Student: Which surface of the target, a DUF1161 domain-containing protein from Pseudomonadota, does this antibody Fv cover?

Target: MTSILMALLIGSAGPAFAQDQLRETALQMQAGQQFAEKLIQNALPIGKTGDFQLALKEGKNWECLVRIKNGAGYGTTVTADAESPERACVKAVLALNKEKAL

Starting design: VH: QVQLVQSGAEVKKPGASVKVSCRASGYTFKLQFDSWVRQAPGQGLEWMGWILPVFSFGDYSQKLQGRVTMTTDTSTNTVYMELRTLQSDDTAVYYCARWDIQVDPDDPQGSKDVWGQGTTVTVSS VL: DVVMTQSPLSLPVTLGQPASISCRSSQSVSEKNGNNYVNWFQQGPGQSPRRLIYKIWKKTSGVPDRFSGSGSGTDFTLKISRVEAEDVGVYYCMQGKDDKDTFGGGTKVEIK

Tutor: Mainly two helices and the C-terminal tail, with hydrophobic side chains flanked by charges. All structures and binding outcomes here are predicted from models, not measured. Numbering is sequential along each chain; antibody residues are marked heavy or light, and unmarked ones are the target's. Each design modifies the template, the best so far.

Student: What does heavy D100→P + light Y54→D do?

Tutor: Predicted binding is greatly reduced. In the template, heavy D100 in CDR-H3 forms a salt bridge with K100, against which framework residue light Y54 also packs. The variant cannot be placed reliably, but losing both partners of that lysine may matter.

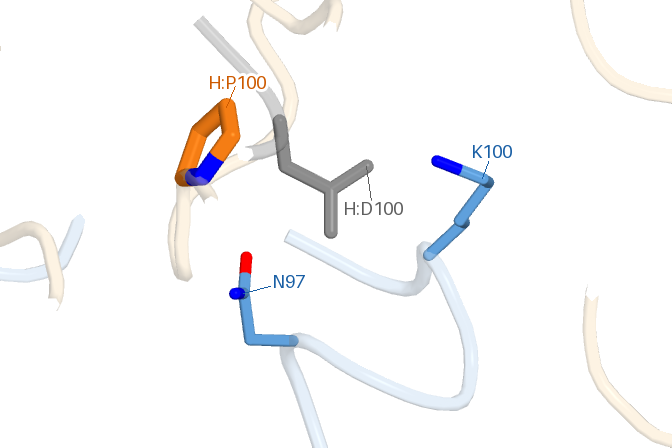
Heavy D100→P is overlaid near N97 and K100, with the old side chain gray, the new orange and target residues blue. The close-ups each come from a single predicted structure, whose polar contacts are dashed; a bond that most other predictions lack is treated as absent in the text.

Student: And heavy F57→L + heavy I101→V?

Tutor: The modelled interface improves, making this the template. In CDR-H2, the smaller heavy L57 keeps the ring's contacts with R87 and V90 but leaves E86. Heavy 101 has no steady contact either way, yet its loop, CDR-H3, gains hydrogen bonds to K48 and the K100 backbone. Either substitution could be responsible.

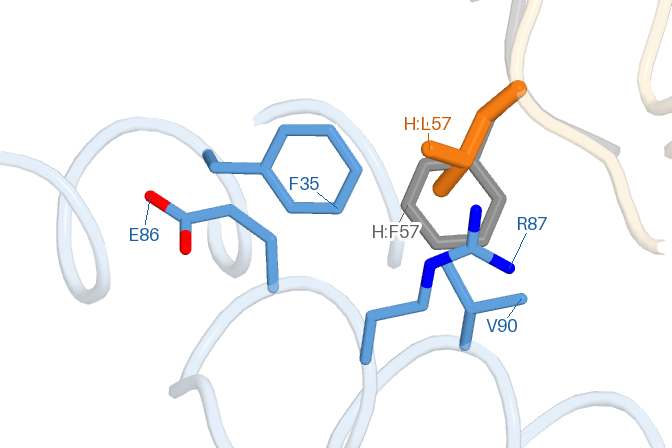
Heavy F57→L is shown with E86, R87 and V90.

Student: How about heavy F33→Y + heavy L57→N?

Tutor: That is predicted to be very damaging, with no dependable binding geometry. Heavy F33 in CDR-H1 lies against V90 and L94, and heavy L57 against R87 and V90. Both substitutions add polar groups, which this greasy patch probably accommodates poorly.

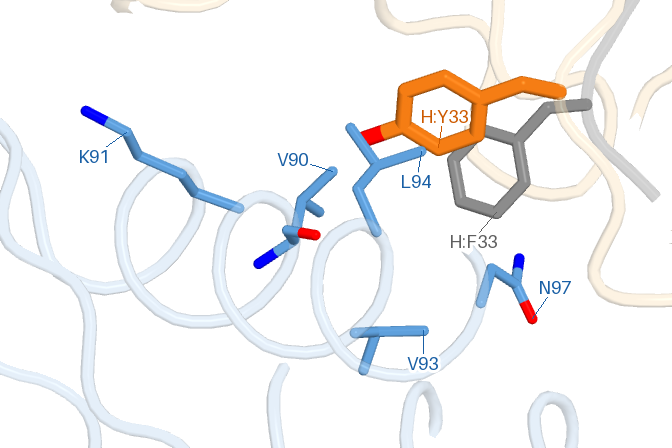
Heavy F33→Y is overlaid near V90 and L94.

Student: What about heavy F55→V + heavy P105→V?

Tutor: The modelled interface deteriorates. Heavy F55 in CDR-H2 spans F35, K38 and L39, whereas the shorter valine reaches only F35. Heavy P105 touches P45 and hydrogen-bonds to K48 through its backbone; its replacement does neither. Both losses plausibly contribute.

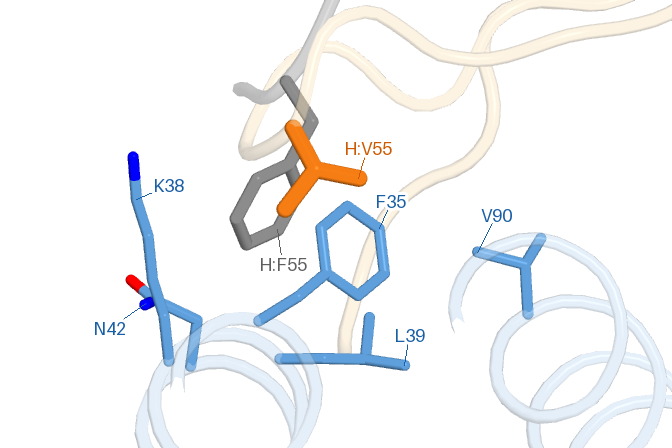
Heavy F55→V is shown with F35, K38 and L39.

Student: And heavy V54→A + heavy V103→I?

Tutor: Predicted binding is improved, and both are carried forward. Heavy 54 only grazes N42 before and after. Heavy V103 had no steady contact, but in a shifted pose the isoleucine nestles among A43, L44, I68, V93, L96 and N97, with a backbone hydrogen bond to A43. Filling this largely hydrophobic pocket is the likely gain, though the substitutions come together. The heavy D100 salt bridge is lost.

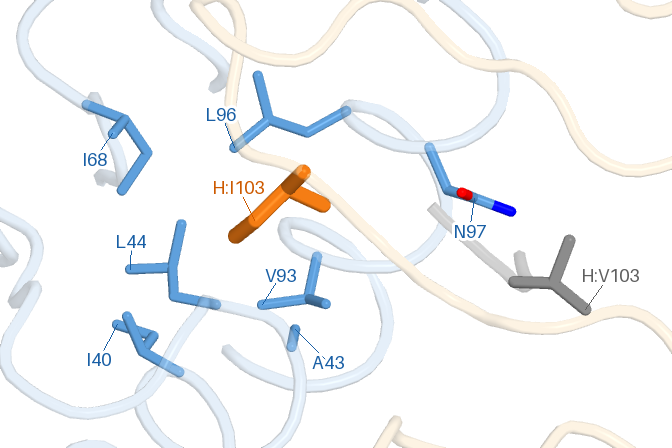
Heavy V103→I is shown with A43, L44, I68, V93, L96 and N97.

Student: What happens with heavy D104→G + light Y37→F?

Tutor: The modelled interface deteriorates sharply as the pose moves. Glycine gives up heavy D104's salt bridge with K48 and its packing on L44 and P45. Light Y37 in CDR-L1 hydrogen-bonds to E99; without the hydroxyl, phenylalanine cannot, and merely brushes A95.

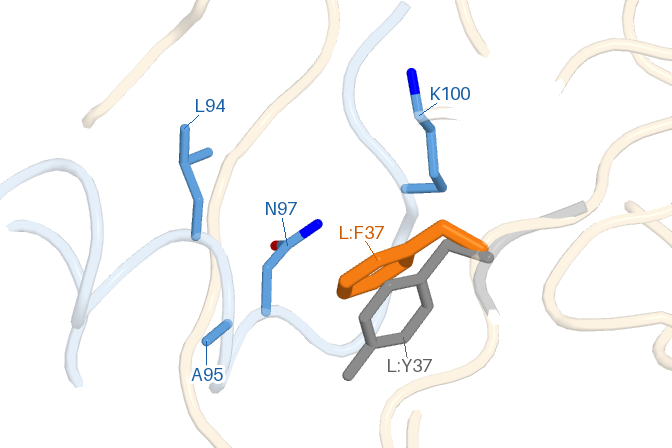
Light Y37→F is shown near L94, A95 and K100.

Student: And heavy L57→F + heavy Q102→I?

Tutor: Predicted binding is much reduced. The ring adds contacts with F35 and E86, but heavy 102 loses its backbone hydrogen bonds to N97 and K100, and heavy I103 lets go of A43 in an altered pose. Disturbing CDR-H3 seems to outweigh the extra packing.

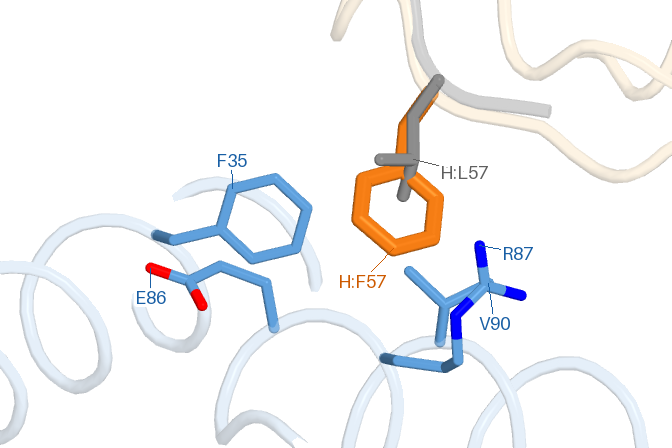
Heavy L57→F is shown with F35, E86, R87 and V90.

Student: How does heavy D59→W + heavy Q109→S fare?

Tutor: It is predicted to be advantageous and becomes the template. Heavy D59 in CDR-H2 hardly reaches R87, while tryptophan covers R87, V90 and L94, a broad surface suited to a large ring. Heavy 109 stays marginal near K100, so the tryptophan is the likelier contributor. Heavy K30 also gains hydrogen bonds to the Q41 and L44 backbones, although heavy W50 and heavy L52 stop packing on V90.

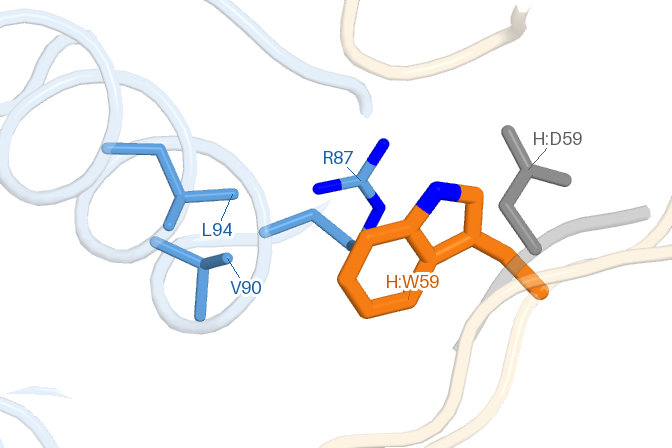
Heavy D59→W is shown with R87, V90 and L94.

Student: What about heavy Q102→I + heavy S111→E?

Tutor: This is predicted to be severely damaging, and the docking becomes uncertain. In the template, heavy Q102 bonds to N97 through its backbone and heavy S111 skims L102. A branched side chain or an added charge might unsettle CDR-H3, but no contacts show which.

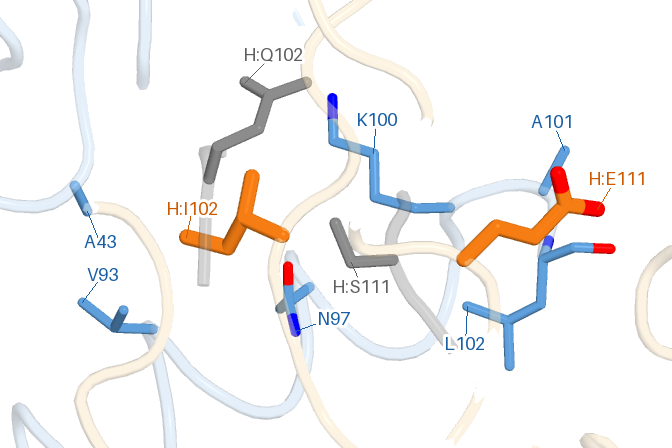
Heavy Q102→I + heavy S111→E is overlaid near N97 and L102.

Student: And heavy L52→P + light Y54→L?

Tutor: Predicted binding is strongly reduced, with no trustworthy placement. Light Y54 packs against A101 and L102 and hydrogen-bonds to the tail's backbone, which leucine's side chain cannot do. Heavy L52 has only glancing contacts, but proline could distort CDR-H2.

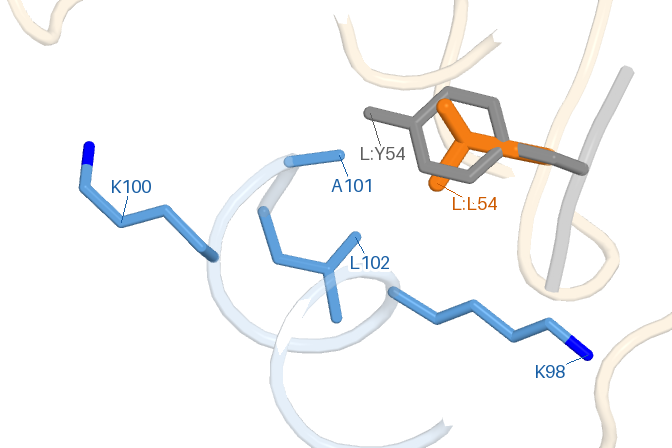
Light Y54→L is shown with K100, A101 and L102.

Student: What does heavy W59→D + heavy Q102→I give?

Tutor: The modelled interface deteriorates greatly. Aspartate abandons V90 and L94 and scarcely meets R87, while heavy 102 loses its bond to N97. The pose shifts and heavy W50 moves onto the vacated patch, apparently without compensating.

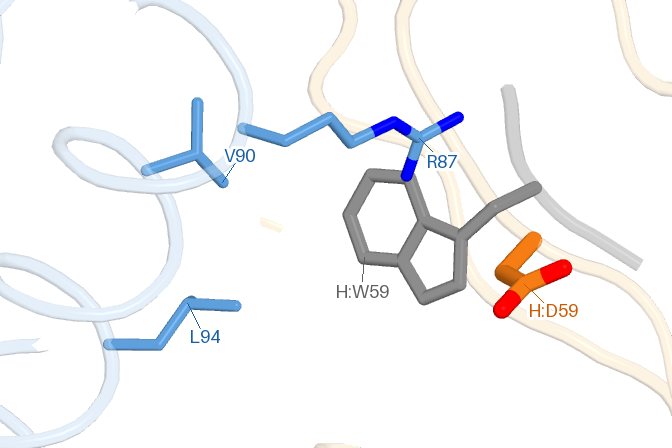
Heavy W59→D is shown with R87, V90 and L94.

Student: And heavy V101→I + light S61→A?

Tutor: These small changes are predicted to be highly damaging. Isoleucine adds L94 to valine's contact with N97, but backbone hydrogen bonds vanish between heavy I103 and A43 and between heavy G110 and A101. Light 61 in CDR-L2 trades its backbone bond with L102 for packing alone. The extra bulk may nudge CDR-H3 out of position.

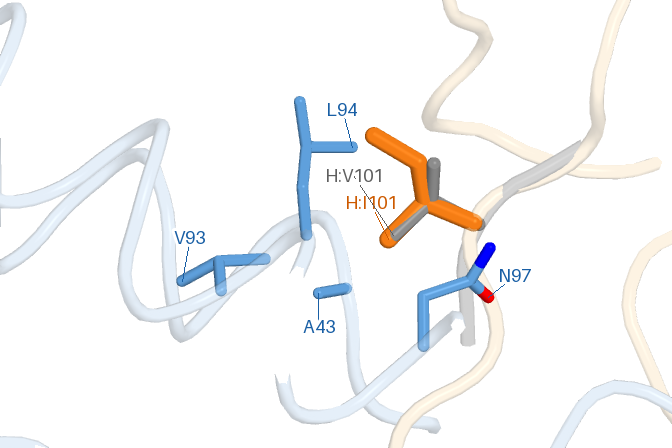
Heavy V101→I is shown with A43, L94 and N97.

Student: What about heavy L57→F + heavy Q102→I on the present template?

Tutor: Predicted binding is again greatly reduced. The ring extends leucine's contact with F35 to E86, R87 and V90. This time heavy 102 keeps its bond to N97, so losing that bond cannot be the general explanation. Heavy I103 again loses its hydrogen bond to A43, and also its contact with V93, suggesting a poorer fit in the pocket.

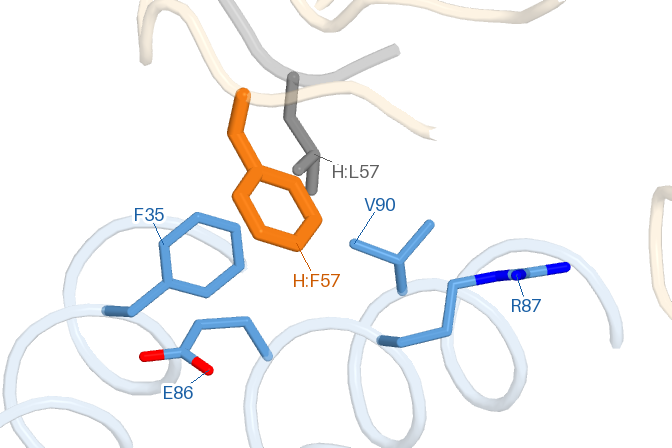
Heavy L57→F is shown beside F35, E86, R87 and V90.

Student: And heavy D106→E + light Y37→K?

Tutor: The modelled interface deteriorates markedly, and the pose changes. Glutamate preserves heavy D106's salt bridge with K48 but not its contacts with N70 and the G71 backbone, perhaps being too long. Light K37 loses the tyrosine's bond to E99 and lands near K100, where like charges probably repel.

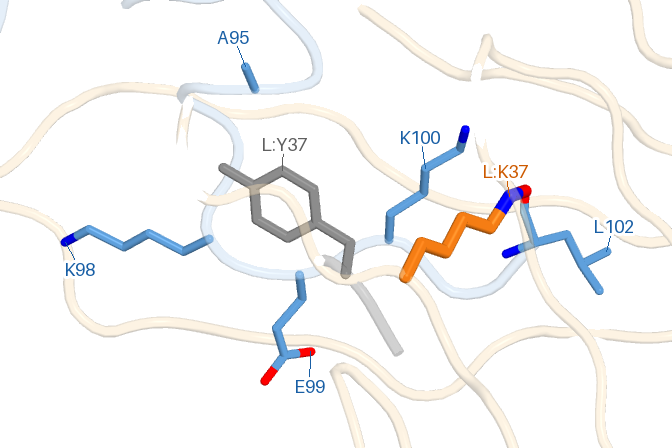
Light Y37→K is shown with K98, E99 and K100.

Student: How about heavy Q102→I + light K32→S?

Tutor: That is predicted to be very damaging. Light K32 in CDR-L1 forms salt bridges with E63 and D81; short, neutral serine manages only a hydrogen bond to D81. As the pose shifts, heavy 102 leaves N97 for P45, and heavy I103 loses its bond to A43.

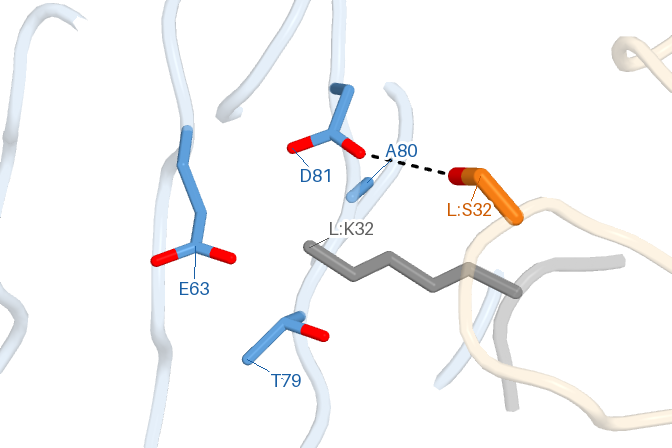
Light K32→S is shown with E63 and D81.

Student: And heavy L31→D + heavy D106→Q?

Tutor: Predicted binding is sharply reduced, and no convincing arrangement emerges. Heavy L31 in CDR-H1 rests on L39, N42 and A43, where burying a charge is probably costly. Glutamine also removes the charge that heavy D106 offers K48.

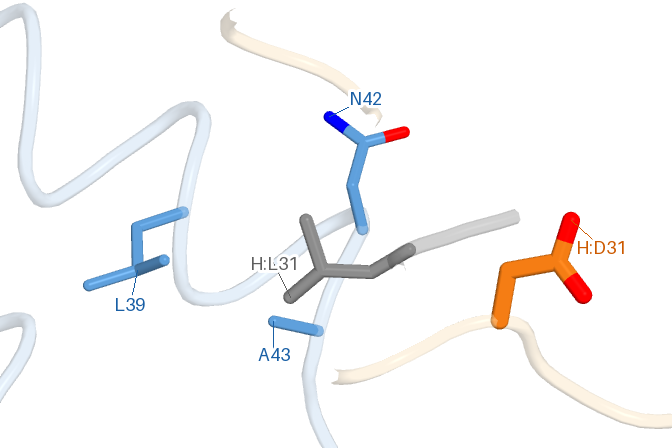
Heavy L31→D is shown with L39, N42 and A43.

Student: What happens with heavy F55→Y + heavy W59→S?

Tutor: The modelled interface deteriorates substantially. Tyrosine keeps F35 and L39, loses K38 and gains a hydrogen bond to N42. Serine is too small to replace tryptophan over R87, V90 and L94. That loss may dominate, leaving the tyrosine's own effect unclear.

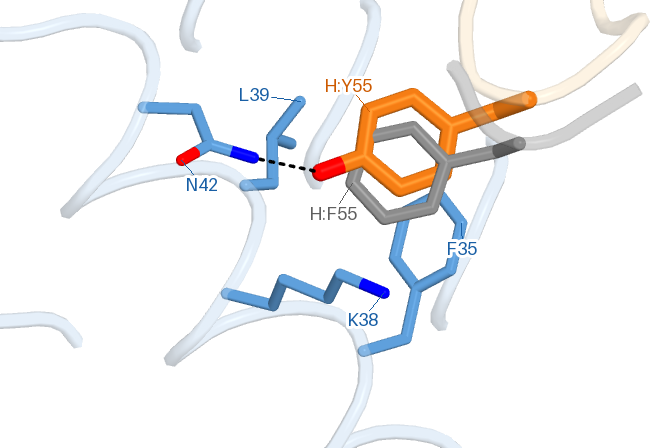
Heavy F55→Y is shown with F35, K38, L39 and N42.

Student: And heavy V101→I + heavy S109→V?

Tutor: Predicted binding is much reduced. Isoleucine again adds L94 to the N97 contact, and heavy 109 remains peripheral, but heavy P108 and heavy G110 lose their backbone bonds to A101. Either bulkier side chain could be displacing the loop from the tail.

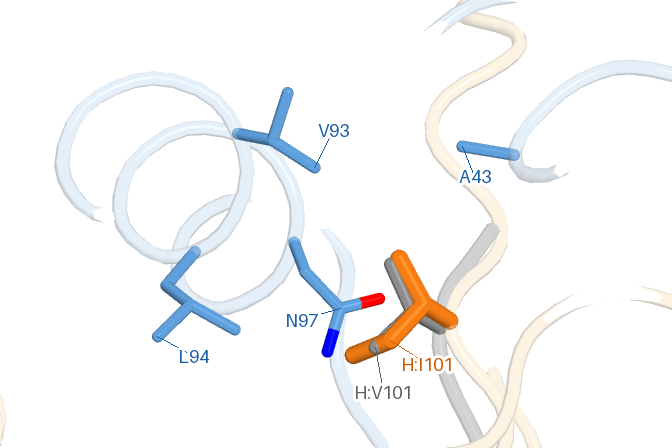
Heavy V101→I is shown beside L94 and N97.

Student: Which design is best overall?

Tutor: The one carrying heavy V54→A + F57→L + D59→W + I101→V + V103→I + Q109→S, with the light chain unchanged. Its interface is confidently modelled, and predicted binding is greatly improved over the start.

Final design: VH: QVQLVQSGAEVKKPGASVKVSCRASGYTFKLQFDSWVRQAPGQGLEWMGWILPAFSLGWYSQKLQGRVTMTTDTSTNTVYMELRTLQSDDTAVYYCARWDVQIDPDDPSGSKDVWGQGTTVTVSS VL: DVVMTQSPLSLPVTLGQPASISCRSSQSVSEKNGNNYVNWFQQGPGQSPRRLIYKIWKKTSGVPDRFSGSGSGTDFTLKISRVEAEDVGVYYCMQGKDDKDTFGGGTKVEIK

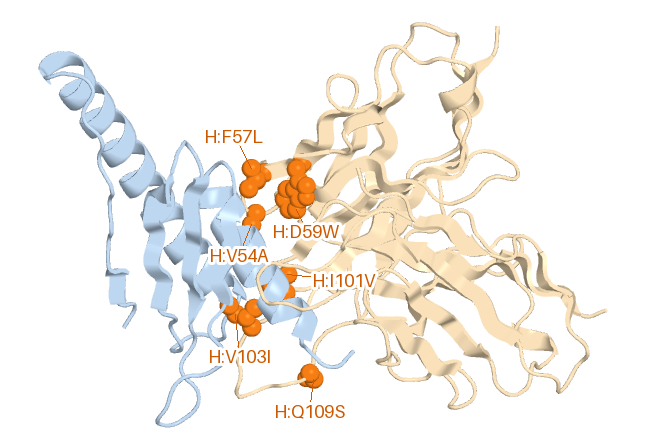
The whole final complex shows the target in pale blue, the binder in pale orange and side chains differing from the start as orange spheres.

Student: So what does this target want from a binder?

Tutor: The predictions favor a hydrophobic center: isoleucine at heavy 103 in the pocket between A43 and V93, tryptophan at heavy 59 and phenylalanine at heavy 33 over V90 and L94, and heavy F55 and heavy L31 around L39. At the edges they favor matched polar groups: heavy D104 and heavy D106 for K48, light K32 for E63 and D81, light Y37 for E99, and light Y54 for the tail's backbone.

They argue against shrinking the large contact residues, putting polar groups on hydrophobic patches, or placing a positive charge near K100. Isoleucine at heavy 101 or 102 also looks best avoided, since extra packing seems a poor trade for the backbone hydrogen bonds of CDR-H3. Because the substitutions come in pairs, each single-position preference remains an inference.